Scientist: The target is a TfoX/Sxy family regulator of competence genes from Terracoccus luteus: MSTSDEAGVQAVDEARESFVDLLPMGPDIELRRMFGTLAALVDGHVFALVLGDQIGVKVGEAGRSELSRMPGSAPLLLGGRPMVSFPALPPGLDDDEVHAWLSRARDHVVAHPPQPRRRRR

The starting nanobody, numbered sequentially along its chain, is: QVQLVESGGRLVQTGGSLRLSCAASGDTSGIYAMGWFRQAPGKEREFVAAIGWIIGKTYYADSVAGRFTISRDNAKNTVALQMNSLKPEDTAIYYCAALDEDEDGDLHMYWGQGTQVTVSS

How does it sit?

Colleague: Structures and binding outcomes here are all computed, not measured. The binder's Phe37, Ala50, Ala97, Leu99 and Met109 surround the target's Phe35. CDR1 and CDR2 meet the target loop from Leu78 to Met83, while CDR3 reaches His45, Val46, Lys58, Ser85 and Phe86.

Scientist: The first trial changes CDR3 glycine 105 to leucine and aspartate 106 to serine. Gly105 grazes the target's Lys58, Ser85 and Phe86, and Asp106 hydrogen-bonds to its His45. Is the variant expected to keep, gain or lose binding?

Colleague: It is predicted to lose a great deal, so the start remains the incumbent, our best so far. No reliable pose emerges. Leucine may crowd the loop, or serine may miss His45.

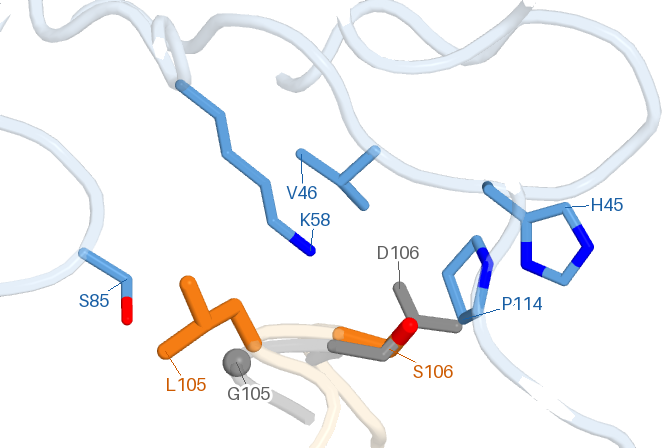
Glycine 105 to leucine and aspartate 106 to serine, overlaid on the earlier pose near the target's His45 and Lys58, with old side chains gray, new ones orange and target residues blue. These views use one predicted model apiece and draw its polar contacts as dashes; only those that persist from model to model count as bonds in the text.

Scientist: Next come alanine 33 to isoleucine in CDR1 and leucine 99 to phenylalanine in CDR3. Ala33 brushes the target's Phe35 and Leu78; Leu99 rests against both and Met34. Help or hindrance?

Colleague: A predicted help, and this becomes the incumbent. Ile33 packs against Phe35, Phe99 keeps leucine's partners, and the binder's Gly105 gains a backbone hydrogen bond to the target's Lys58. Fuller hydrophobic packing may explain it, though neither mutation is isolated.

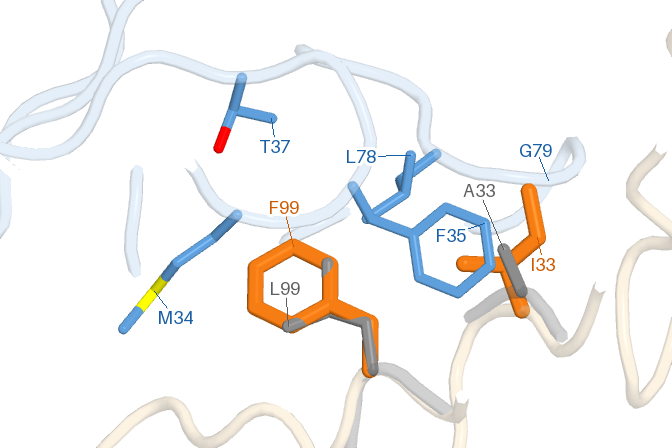
Alanine 33 to isoleucine and leucine 99 to phenylalanine beside the target's Met34, Phe35 and Leu78.

Scientist: Do isoleucine 31 to leucine and glutamate 103 to aspartate strengthen the modelled hold? In CDR1, Ile31's backbone bonds to the target's Arg81; in CDR3, Glu103 skims its Arg118.

Colleague: No, predicted binding stays roughly level, and the incumbent stands. Leu31 keeps the bond, which needs no particular side chain, and Asp103 finds no lasting partner.

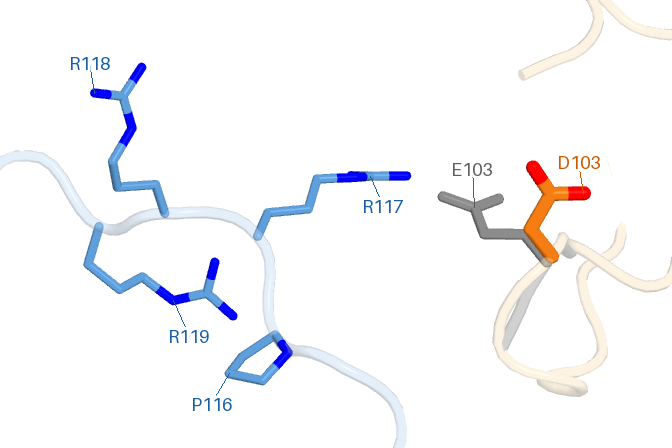
Glutamate 103 to aspartate near the target's Arg117 and Arg118.

Scientist: How does isoleucine 55 to aspartate alter recognition? This CDR2 residue lies against the target's Gly80.

Colleague: Predicted recognition improves, and the mutation is carried forward. Asp55 packs against the target's Gly79 and Gly80, and its side chain hydrogen-bonds to Gly80's backbone. The binder's Ile54 and Asp55 form backbone-to-backbone bonds with Gly79, and its Gly30 adds a backbone bond to the target's Arg81. Glycines leave the main chain exposed, which probably favors a small polar partner.

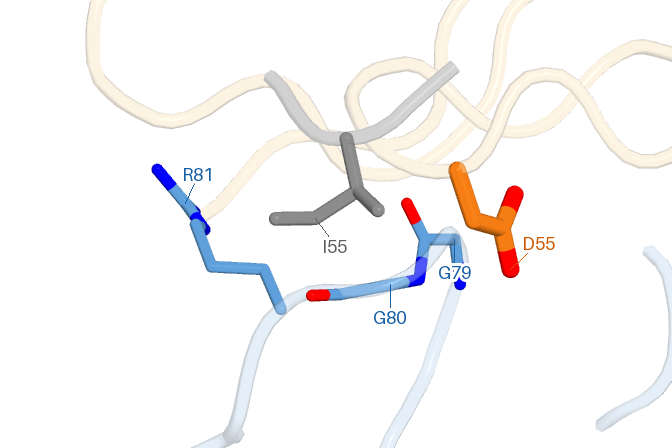
Isoleucine 55 to aspartate beside the target's Gly79, Gly80 and Arg81.

Scientist: Is predicted binding better with aspartate 102 to tryptophan and aspartate 106 to glutamate, both in CDR3? Asp102 has no steady partner. Asp106 bonds to the target's His45, packs against it and Pro114, and now forms a salt bridge with Lys58.

Colleague: No, it is predicted to be worse, and both are dropped. Trp102 leans on the target's Arg117. Glu106 keeps His45 and Pro114 but loses the salt bridge. Its extra length may misplace the charge, though tryptophan could also be responsible.

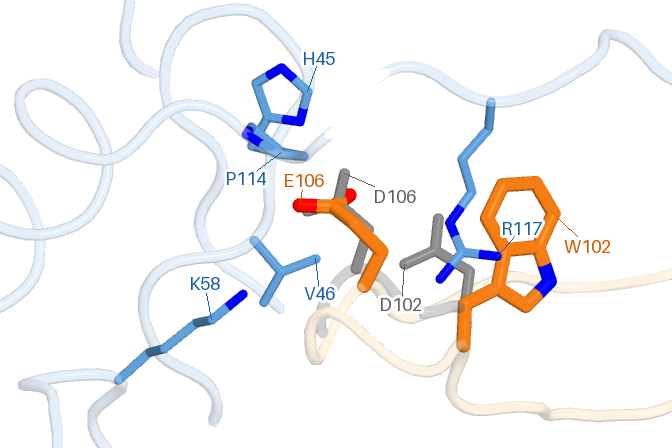
Aspartate 102 to tryptophan and aspartate 106 to glutamate near the target's His45, Lys58 and Arg117.

Scientist: Take isoleucine 31 to valine with glutamate 103 to phenylalanine. In the incumbent, Ile31 only grazes the target's Arg81, and Glu103 rests on its Arg117. Is modelled binding kept, gained or lost?

Colleague: It is expected to be kept, so the incumbent stays. Val31 makes a backbone bond to Arg81, Phe103 has no stable contact, and the binder's Asp106 adds a bond to the target's Val46 backbone. Both mutated positions appear tolerant.

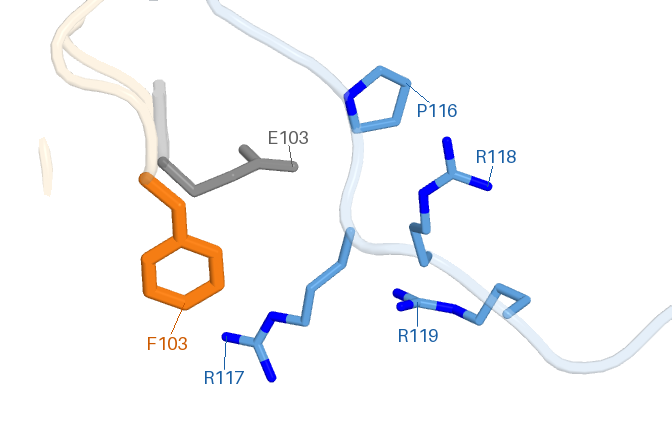
Glutamate 103 to phenylalanine near the target's Arg117 and Arg118.

Scientist: What is your verdict on isoleucine 54 to valine and alanine 98 to glycine? Ile54 bonds to the target's Gly79 through the backbone and packs against Gly80 and Arg81. Ala98, in CDR3, hardly reaches the target's Phe35.

Colleague: Neither help nor hindrance is predicted, and neither mutation is adopted. Val54 preserves those contacts and Gly98 remains marginal, so the removed methyl groups probably contribute little.

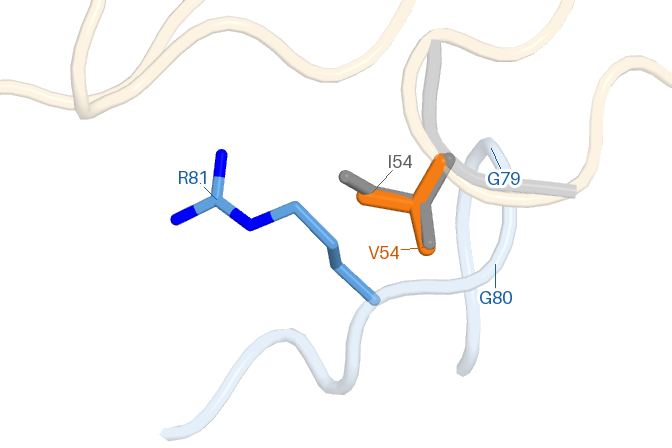
Isoleucine 54 to valine beside the target's Gly79, Gly80 and Arg81.

Scientist: Are phenylalanine 99 to proline and aspartate 106 to alanine expected to tighten the grip? Phe99 covers the target's Met34, Phe35 and Leu78, while Asp106 engages its His45, Lys58 and Pro114.

Colleague: No, predicted binding is far weaker, and the incumbent remains. Pro99 keeps only Phe35, and Ala106 only Pro114. The binder's Tyr32 loses the target's Met83, while its Tyr59 picks up the target's Gly36 and Leu51. That suggests a shifted pose after losing both hydrophobic cover and polar anchoring.

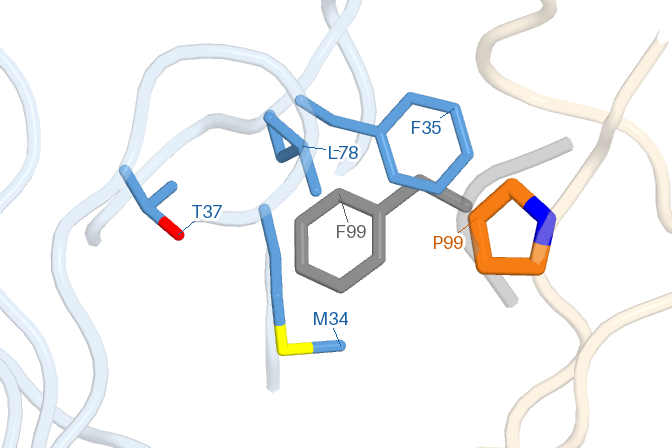
Phenylalanine 99 to proline near the target's Met34, Phe35 and Leu78.

Scientist: What happens to recognition with glycine 52 to asparagine and glycine 105 to lysine? Gly52, in CDR2, brushes the target's Gly79, and Gly105's backbone bonds to its Lys58.

Colleague: Predicted recognition worsens sharply, and both are discarded. There is no dependable pose to inspect. Either glycine may allow a necessary backbone shape, and lysine could repel Lys58. Both replacements at 105 accompany large predicted losses, but each comes with another mutation.

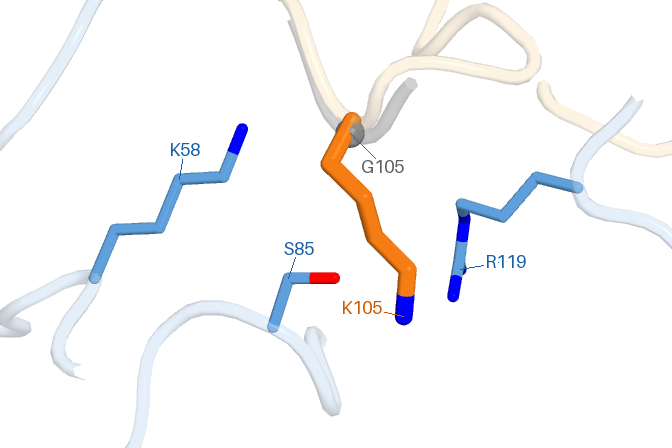
Glycine 105 to lysine, overlaid on the earlier pose near the target's Lys58 and Ser85.

Scientist: Is the nanobody predicted to bind better with tyrosine 32 to leucine and aspartate 104 to asparagine? Tyr32, in CDR1, lies against the target's Leu78, Arg81 and Met83. Asp104, in CDR3, rests on the target's Pro114 and hydrogen-bonds with Lys58 and Gln115.

Colleague: No, predicted binding is worse, so we keep the incumbent. Leu32 retains tyrosine's partners, but Asn104 only skims Lys58 and Gln115. A new bond from the binder's Glu101 to the target's Ser85 backbone does not compensate. Losing the charge near Lys58, or the aromatic ring, could be the cause.

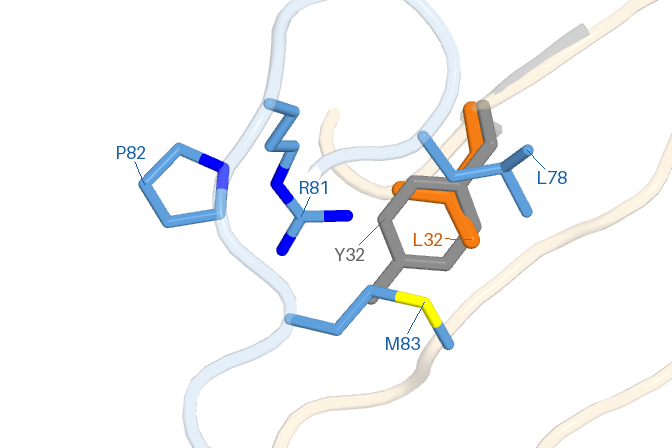
Tyrosine 32 to leucine beside the target's Leu78, Arg81 and Met83.

Scientist: Now phenylalanine 99 to leucine, with methionine 109 to valine in CDR3. Both old residues touch the target's Met34 and Phe35, and Phe99 also meets Leu78. Keep, gain or lose?

Colleague: A gain is expected, making this the incumbent. Leu99 keeps the same partners, Val109 touches only Met34, and the binder's Asp106 bonds to the target's Val46 backbone. Smaller side chains may fit better alongside the binder's Ile33, though the contacts alone don't explain the gain.

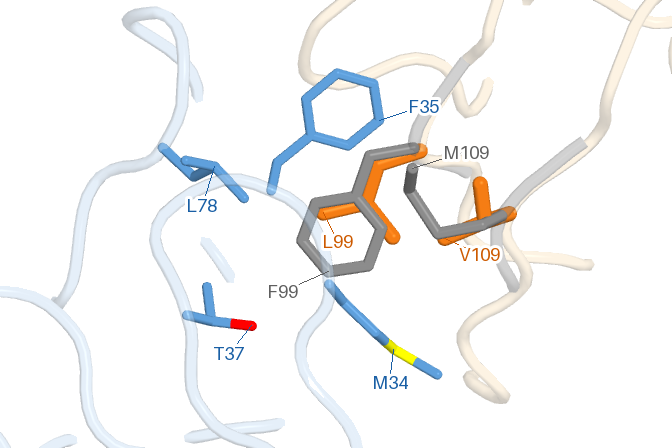
Phenylalanine 99 to leucine and methionine 109 to valine beside the target's Met34, Phe35 and Leu78.

Scientist: Would glycine 35 to leucine and valine 109 to glutamine help or hinder? The binder's Gly35 grazes the target's Phe35, and Val109 sits against its Met34.

Colleague: They are a predicted hindrance and are not kept. Gln109 meets Met34 and Phe35. The binder's Leu35 and Trp111 also reach Phe35, but its Ile33 and Ala50 lose that ring. Leucine may push the ring from its pocket, and polar glutamine may suit this greasy patch poorly.

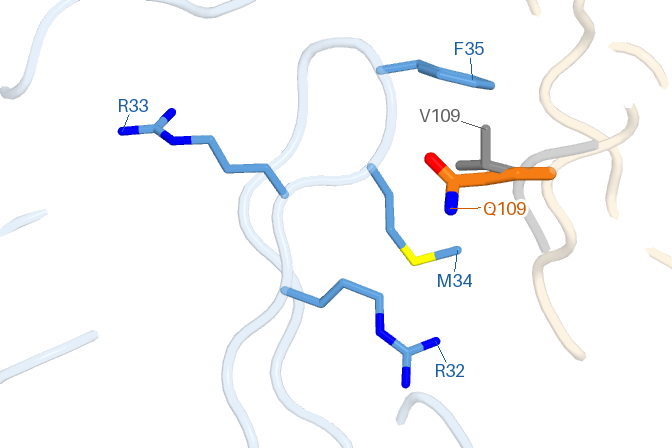
Valine 109 to glutamine near the target's Met34 and Phe35.

Scientist: Does aspartate 106 to serine alone strengthen the predicted hold? Asp106 currently packs against the target's His45 and Pro114, and bonds to His45 and the Val46 backbone.

Colleague: No, modelled binding weakens, so aspartate stays. Ser106 merely brushes the target's Lys58 and Pro114. This isolates the position, and with the glutamate and alanine variants it suggests that both aspartate's length and its charge matter.

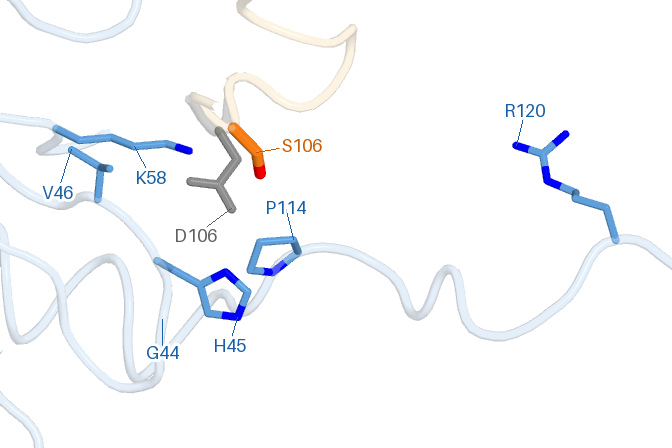
Aspartate 106 to serine near the target's His45, Val46, Lys58 and Pro114.

Scientist: How do tryptophan 53 to leucine and histidine 108 to serine affect recognition? Trp53, in CDR2, scarcely meets the target's Gly79, and His108, in CDR3, has no consistent partner.

Colleague: Predicted recognition is essentially unchanged, as is the incumbent. Both replacements stay peripheral. The binder's Asp106 loses its packing on the target's His45 and its bond to Val46, apparently at little cost.

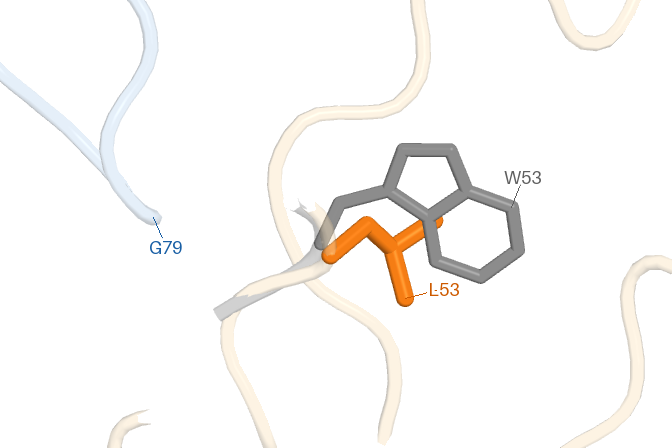
Tryptophan 53 to leucine near the target's Gly79.

Scientist: Is computed binding better with tyrosine 32 to methionine and isoleucine 54 to leucine? Tyr32 contacts the target's Leu78, Arg81 and Met83; Ile54 bonds to its Gly79 and rests on Gly80.

Colleague: No, it is predicted to be far worse, and the incumbent holds. Both keep their partners, Leu54 adds Arg81, and the binder's Ile33 reaches Leu78, but its Gly105 loses the bond to the target's Lys58. These changes hardly explain so large a drop. Tyrosine's flat ring, or the branching that isoleucine and valine share, may matter.

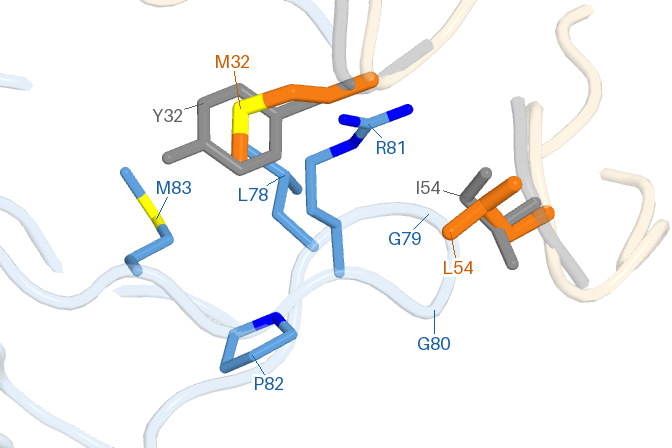
Tyrosine 32 to methionine and isoleucine 54 to leucine along the target's loop from Leu78 to Met83.

Scientist: Which design is best overall?

Colleague: The one carrying alanine 33 to isoleucine, isoleucine 55 to aspartate and methionine 109 to valine, with Leu99 restored. It is predicted to bind far better than the start, with a confidently modelled interface: QVQLVESGGRLVQTGGSLRLSCAASGDTSGIYIMGWFRQAPGKEREFVAAIGWIDGKTYYADSVAGRFTISRDNAKNTVALQMNSLKPEDTAIYYCAALDEDEDGDLHVYWGQGTQVTVSS

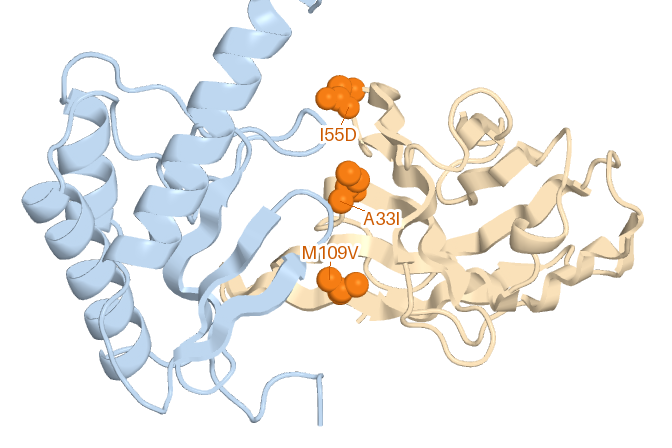
The final complex, with the target pale blue, the binder pale orange and side chains differing from the start as orange spheres.

Scientist: So what does this target want?

Colleague: The predictions favor a fitted hydrophobic pocket for its Met34 and Phe35, built from the binder's Ile33, Phe37, Ala50, Ala97, Leu99 and Val109. Its Leu78 to Met83 loop suits Tyr32, isoleucine or valine at 54, and Asp55 to bond with the exposed backbone. Around its His45 and Lys58, they favor the binder's Asp104, Gly105 and especially Asp106, with Leu107 against the target's Val46, Met83 and Phe86.

Binder positions 31, 53, 98, 103 and 108 tolerate the changes tried. The predictions discourage replacing Asp106 and, less certainly because the mutations are paired, enlarging the glycines at 35, 52 and 105, removing Tyr32's ring, or putting proline at 99 or glutamine at 109.